# Fitting a nanobody to a Cks subunit

A protein surface that mixes oily and charged side chains makes conflicting demands. A binder has to shield the nonpolar parts from water without stranding a charge or a hydrogen-bonding group that water had kept satisfied. That was the problem posed by the strands and loops of this target, the cyclin-dependent kinases regulatory subunit, or Cks. Every structure and binding outcome described here came from computation, and none was measured.

The target sequence was: MAHKQIYYSDKYFDEYYEYRHVMLPRELSKQVPKTHLMSEEEWRRLGVQQSLGWVHYMIHEPEPHILLFRRPLPKDQQK

The starting nanobody was: QVQLVESGGGLVQPGRSLRLSCAASGYTISRALVAWYRQAPGKQRELVASILGEDRTYYADSVKGRFTISRDNGKNTVYLQMNSLKPEDTAVYYCNVIGGDYWGQGTQVTVSS

Predicted structure:
């Protein structure tokens, strides 16, 4: 077991938001709170590195190591 | 607009099979988290199965081994194959894309002898 890596998905979109999921390795996933959505400081502390504006918006409880993020699309990309 | 259309429900005898479909429009679902939920009368809506990307699936313990979630990105559709149906599977089944607040009317599945 040489390396832990955080996996960052490609982005996907609806009319108002862009989305991304981030998969944590098992050791980091033990540090994910099970009872609240993480603040930016909390998920950066886990080592997640992404631009500003991403919100941890949902817990997929069966797989809490998969972090679900969204942020509003810029207004010129909305319909 | 994102629109979801569930179909494939019906009345079946225990032990039979149904295949539910969730067709998406206004959005390409190939990378999204797509989930099937169900709600029986007097109960809370519960997660049944989910698929993230092409290969990350989850199943509730009550359906594991009997239900299979899959997607066909060419048809922008997610399926729930339900085998060995039991009376306790009776519910309205809903699909949901990206964990959002968009819920259709669902499709009724009734398992009764």
């Amino acid at each position: 077991m040489a390396h832990k890596q955080i996996y960052y998905s490609d982005k996907y979109f609806d009319e108002y938001y862009e989305y991304r999921h981030v998969m944590l390795p098992r050791e980091l996933s033990k540090q994910v709170p099970k009872t609240h959505l993480m603040s930016e400081e909390e998920w950066r502390r886990l080592g997640v590195q992404q631009s500003l504006g991403w919100v941890h918006y949902m817990i997929h409880e069966p797989e809490p190591h998969i972090l679900l993020f969204r942020r509003p699309l810029p207004k010129d990309q909305q319909k | 607009q994102v629109q979801l259309v569930e179909s494939g429900g019906g009345l079946v005898q225990p032990g039979r099979s149904l295949r539910l479909s969730c067709a998406a429009s206004g959005y390409t679902i190939s990378r999204a988290l797509v989930a099937w939920y169900r709600q029986a009368p007097g109960k809370q809506r519960e997660l049944v199965a989910s698929i993230l990307g092409e290969d990350r699936t989850y199943y509730a313990d009550s359906v594991k081994g009997r239900f299979t979630i899959s997607r066909d990105n060419g048809k922008n559709t997610v399926y729930l194959q339900m085998n060995s149906l039991k009376p306790e599977d009776t519910a309205v089944y809903y699909c949901n894309v990206i964990g959002g607040d968009y819920w259709g009317q669902g499709t009724q599945v009734t398992v009764s002898s």

Positions are numbered sequentially along each chain, with no antibody numbering scheme. Each variant was made from the incumbent, the best design up to that point, and compared with it.

## Side chains across the CDR loops

The first variant changed L to T at position 33, in the binder's CDR1. The starting design had no reliable placement on the target, so the leucine had no known partners. The variant was predicted to bind worse and was just as hard to place. Threonine is shorter and more polar, but no contact explained the loss.

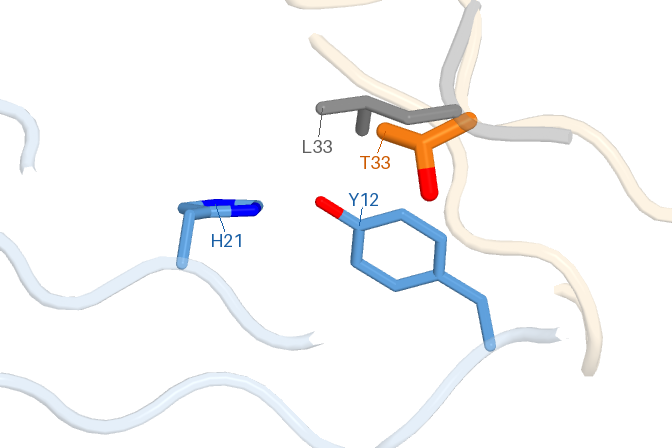
L to T at position 33 near target Y12 and H21, with the old binder laid onto the new pose, the old side chain gray, the new one orange and target residues blue. These views use one predicted model apiece and draw its polar contacts as dashes; the discussion ignores those that don't recur across predictions.

The same leucine was next changed from L to I at position 33. Predicted binding was worse, and the pose remained uncertain. Isoleucine is about as oily as leucine but, like threonine, branches next to the backbone, a shape that may have suited this position poorly.

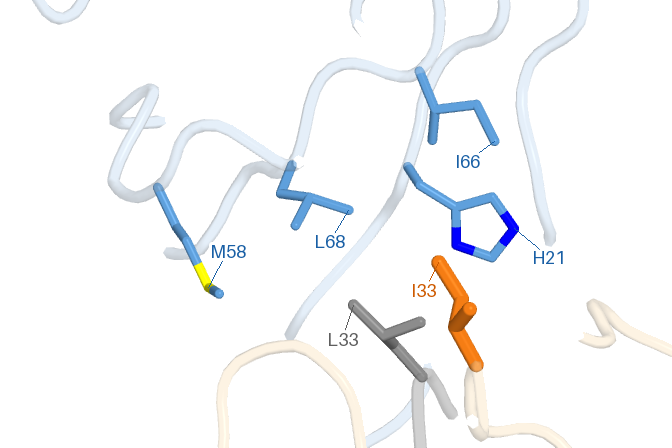
L to I at position 33, with target H21, M58, I66 and L68.

In CDR2, S to N at position 50 replaced a small hydroxyl, its contacts unknown, with a longer amide. This variant was predicted to bind worse. Without a trustworthy pose, the cause stayed open.

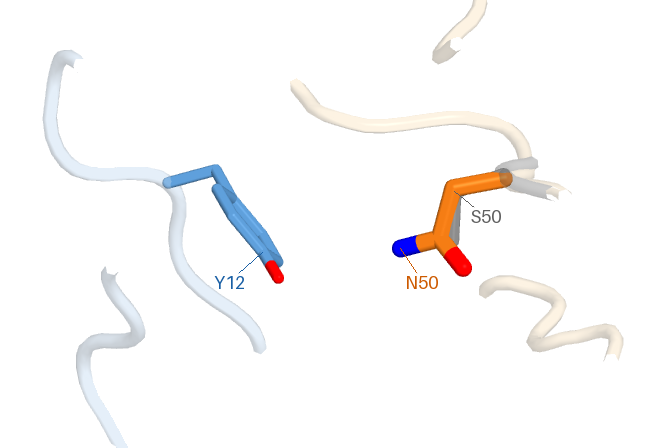
S to N at position 50 near target Y12, with the old binder laid onto the new pose.

Y to V at position 102 removed a CDR3 ring that had no established partner. The prediction was for worse binding, with no dependable model of the complex to say why.

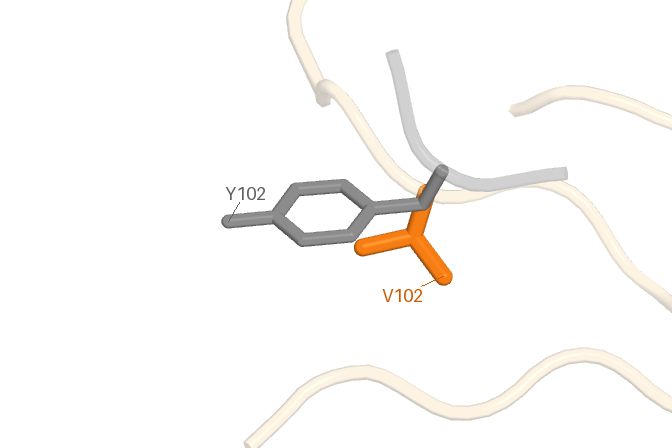
Y to V at position 102, with the old binder laid onto the new pose and no target residue close enough to draw.

Back in CDR2, Y to W at position 58 enlarged another tyrosine of unknown role. The result was predicted to bind worse. Its placement was unresolved, so crowding by the larger ring was only a possibility.

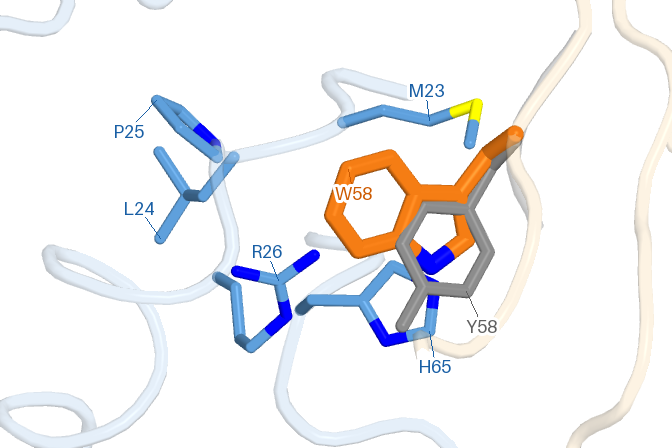
Y to W at position 58 near target M23, L24, P25, R26 and H65, with the old binder laid onto the new pose.

I to G at position 98 stripped away a CDR3 side chain with no assignable contacts. Predicted binding stayed about the same, and the starting design remained the incumbent. The pose was still unsettled, but the isoleucine had apparently contributed little.

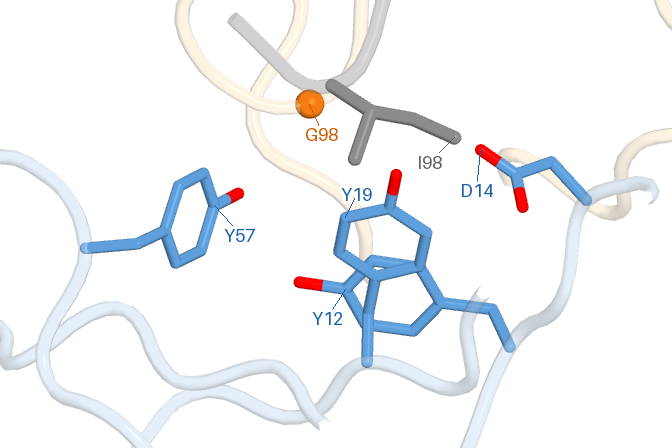
I to G at position 98, with target Y12, D14, Y19 and Y57.

Y to H at position 58 tried a smaller ring in place of the CDR2 tyrosine. It was predicted to bind about as well and was not kept. No firm pose emerged, though the position seemed to tolerate a smaller ring more readily than a larger one.

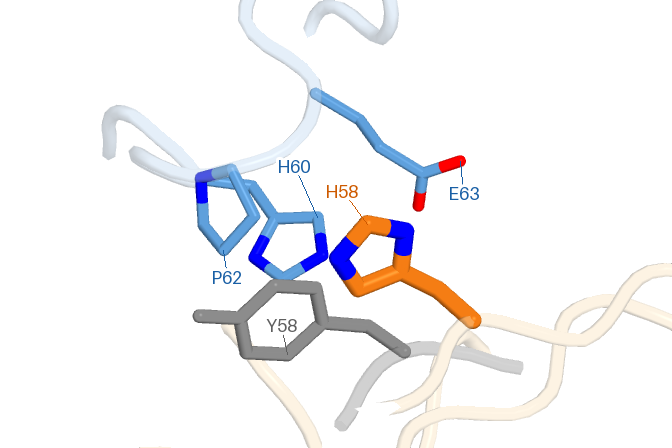
Y to H at position 58, with target H60, P62 and E63.

Y to Q at position 102 gave the CDR3 tyrosine a flexible, polar replacement. Binding was predicted to be worse, again without usable contacts. Since valine had also fared poorly, the ring may have mattered, perhaps to the nanobody's own structure.

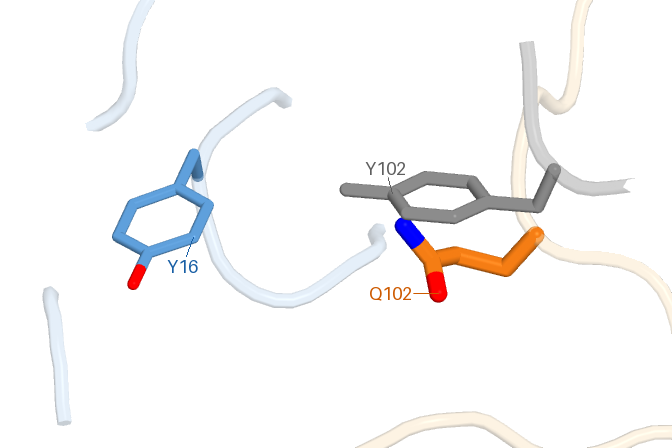
Y to Q at position 102, with target Y16.

R to K at position 56 kept the positive charge of a CDR2 residue whose partners were unknown. This variant was predicted to bind worse and could not be placed reliably. Charge alone evidently did not substitute for arginine's reach or its flat guanidinium group.

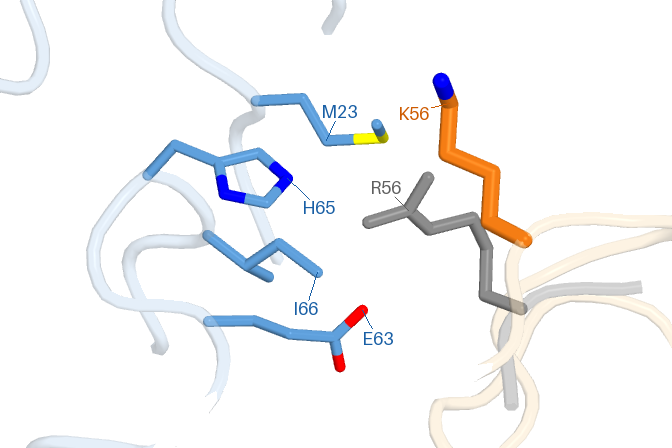
R to K at position 56, with target M23, E63, H65 and I66.

## CDR3, CDR1 and the target's tyrosines

I to L at position 98 moved the branch of that CDR3 side chain one carbon outward. The variant was predicted to bind better and became the incumbent. It also had a credible pose, with binder L98 resting against target Y12 and Y19. Glycine had done about as well as isoleucine, so leucine's shape probably reached ring surface that neither could use.

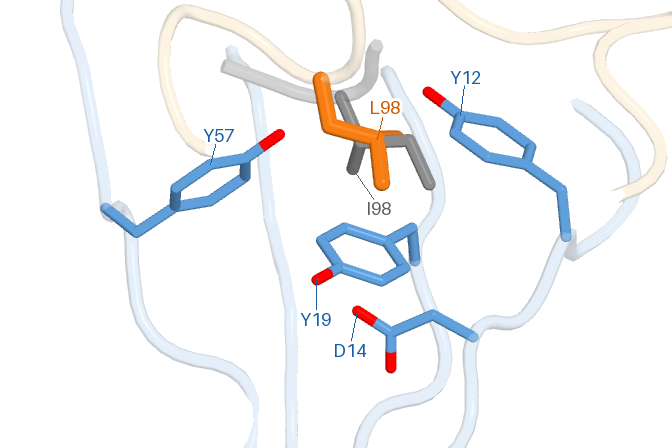
I to L at position 98, with target Y12, D14, Y19 and Y57.

A to L at position 32 extended a CDR1 residue that lay against target Y12. Predicted binding was better, and the edit was carried forward. L32 touched both Y12 and Y19, plausibly covering more aromatic surface than a methyl group could.

The neighboring contacts shifted too. Binder Y27 gained a hydrogen bond to target D14, and binder T28 bonded to target E15 through backbone and side chain. Meanwhile Y27 left target F13, and binder R31 lost its packing and salt bridge with target D10.

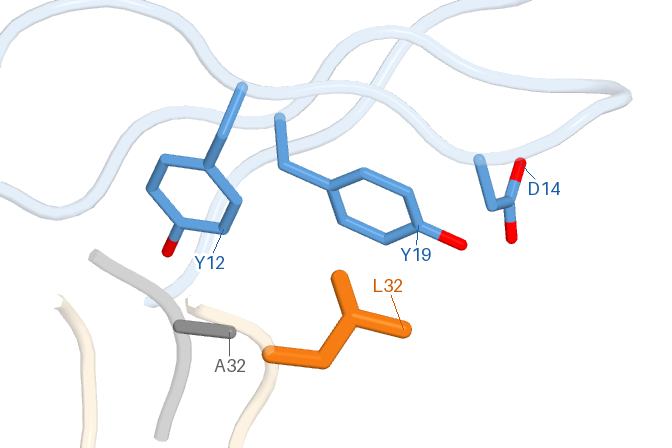
A to L at position 32, with target Y12, D14 and Y19.

The next variant combined three CDR1 edits: Y to N at position 27, S to L at position 30 and L to Q at position 33. Y27 had packed against target D14 and hydrogen-bonded to it, S30 had grazed target Y12, and L33 had leaned on target M58 and H60. The combination was predicted to bind far worse, and the pose became unreliable. Putting polar amides at two packing positions may have been costly, but no single edit could be blamed.

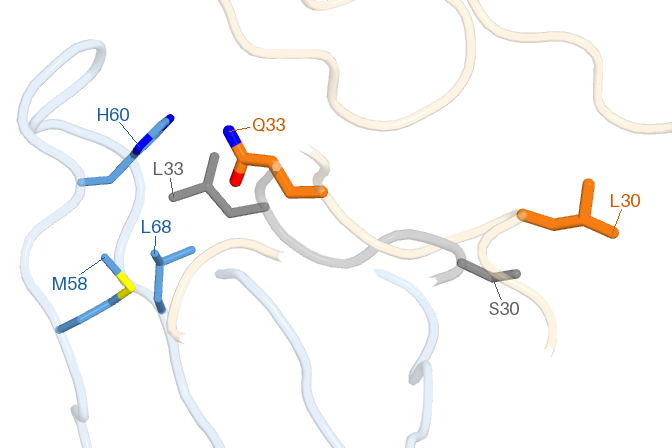
L to Q at position 33 and S to L at position 30, with target M58, H60 and L68.

G to Y at position 100 added a large ring to a CDR3 residue that made no consistent contact with the target. Predicted binding was far worse, and the complex lost its defined arrangement. Glycine permits backbone angles that other residues resist, so the loop may have needed that freedom or lacked room for a ring.

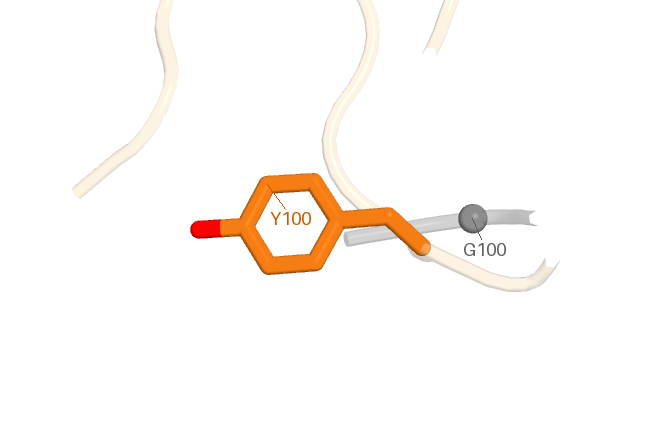
G to Y at position 100, with the variant laid onto the earlier design's pose and no target residue close enough to draw.

Next door, G to A at position 99 added a methyl group to a residue that only brushed target M58. This variant was predicted to bind better and took over as incumbent. A99 packed against target Y19, and its backbone hydrogen-bonded to target R70, while binder L98 gave up a contact with target Y57. The methyl probably filled a small space and may also have steadied the loop.

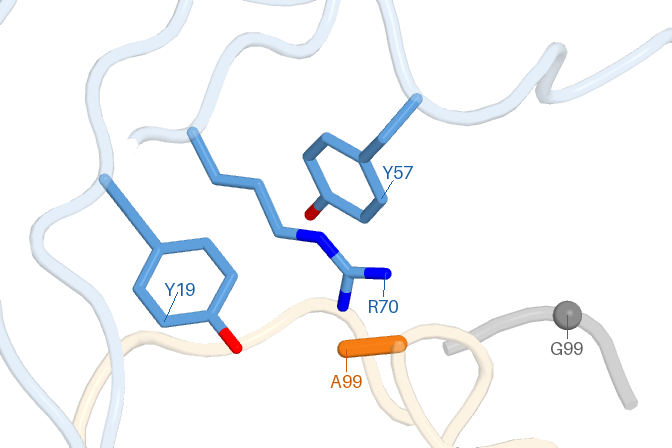
G to A at position 99 near target Y19, Y57 and R70, with the old binder laid onto the new pose.

## Around target H60 and D14

L to M at position 33 put an unbranched chain where leucine touched target M58 and H60. Predicted binding was essentially unchanged, so the incumbent stayed. M33 kept H60 and exchanged M58 for target L68, while binder R56 lost a hydrogen bond to target H65. It looked like an even trade, consistent with this position accepting nonpolar chains that do not branch beside the backbone.

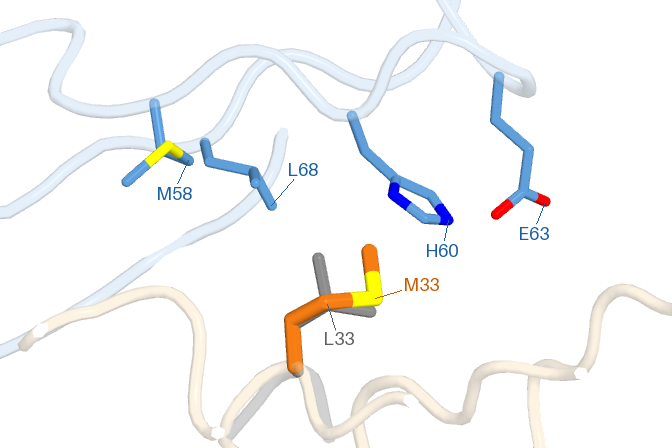
L to M at position 33, with target M58, H60, E63 and L68.

Another variant made three edits together: Y to F at position 27, L to N at position 32 and L to I at position 98. In the incumbent, Y27 packed on and hydrogen-bonded to target D14, L32 covered target Y12 and Y19, and L98 now lay against target M58. The variant was predicted to bind far worse, with no convincing pose. It had removed a hydroxyl, made a packing residue polar and undone an earlier gain, and any of these could have contributed.

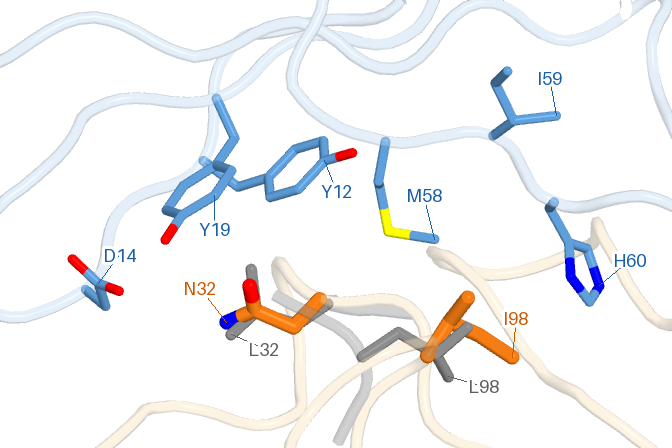
L to N at position 32 and L to I at position 98 near target Y12, D14, Y19, M58, I59 and H60, with the variant laid onto the earlier design's pose.

Y to K at position 27 was then combined with L to M at position 33 and L to I at position 52. Y27 had been bonded to target D14, L33 had touched target M58 and H60, and L52, in CDR2, had sat against target H21, I66 and L68. This variant was predicted to bind better, and all three edits were kept.

K27 formed a salt bridge with D14, M33 packed on H60, and I52 retained H21 and I66. Elsewhere, binder T28 came to rest on D14, binder S50 gained a hydrogen bond to target E63, and binder L98 reached H60. Pairing lysine with an acid was a plausible source of the gain, and methionine alone had made little difference. Still, neither K27 nor I52 was tested separately, so the credit belonged to the combination.

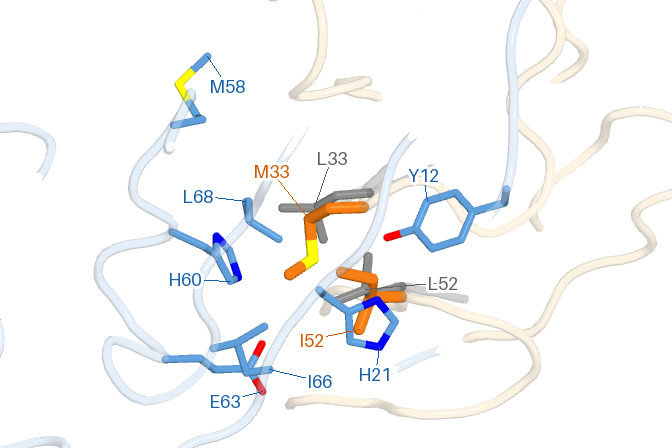
L to I at position 52 and L to M at position 33, with target Y12, H21, M58, H60, E63, I66 and L68.

## The whole interface

That variant was the best design overall. It carried K27, L32, M33, I52, L98 and A99, had a confidently modelled interface, and was predicted to bind far better than the start.

Its sequence was: QVQLVESGGGLVQPGRSLRLSCAASGKTISRLMVAWYRQAPGKQRELVASIIGEDRTYYADSVKGRFTISRDNGKNTVYLQMNSLKPEDTAVYYCNVLAGDYWGQGTQVTVSS

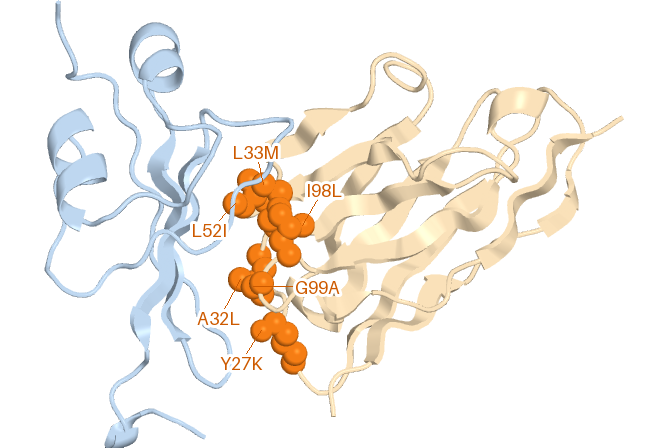
The final complex, with the target pale blue, the binder pale orange and the side chains that differ from the start as orange spheres.

The predictions favored nonpolar side chains of particular shapes at the heart of this site. Binder L32 lay over target Y12 and Y19, and the small A99 fitted against Y19 and Y57. Position 98 did best with leucine, which ended up against target M58 and H60. Position 33 accepted leucine or methionine beside H60, and position 52 offered an aliphatic chain to target H21 and I66.

Around that core, the favored design met the target's acids with polar partners: K27 at D14, T28 at E15, and S50 at E63 as well as H60. Further packing came from binder R31 on target Y12, framework L47 on P62, R56 on Y7 and M23, and Y58 on E63.

The clearest things to avoid were a bulky replacement for G100 and the combinations that put amides at packing positions in CDR1. On weaker evidence, from designs with uncertain poses, the predictions also disfavored threonine or isoleucine at 33, asparagine at 50, lysine at 56, tryptophan at 58, and valine or glutamine at 102. Overall, they favored closely fitted hydrocarbon against the target's rings, with a positive charge or hydroxyl facing its acidic loops.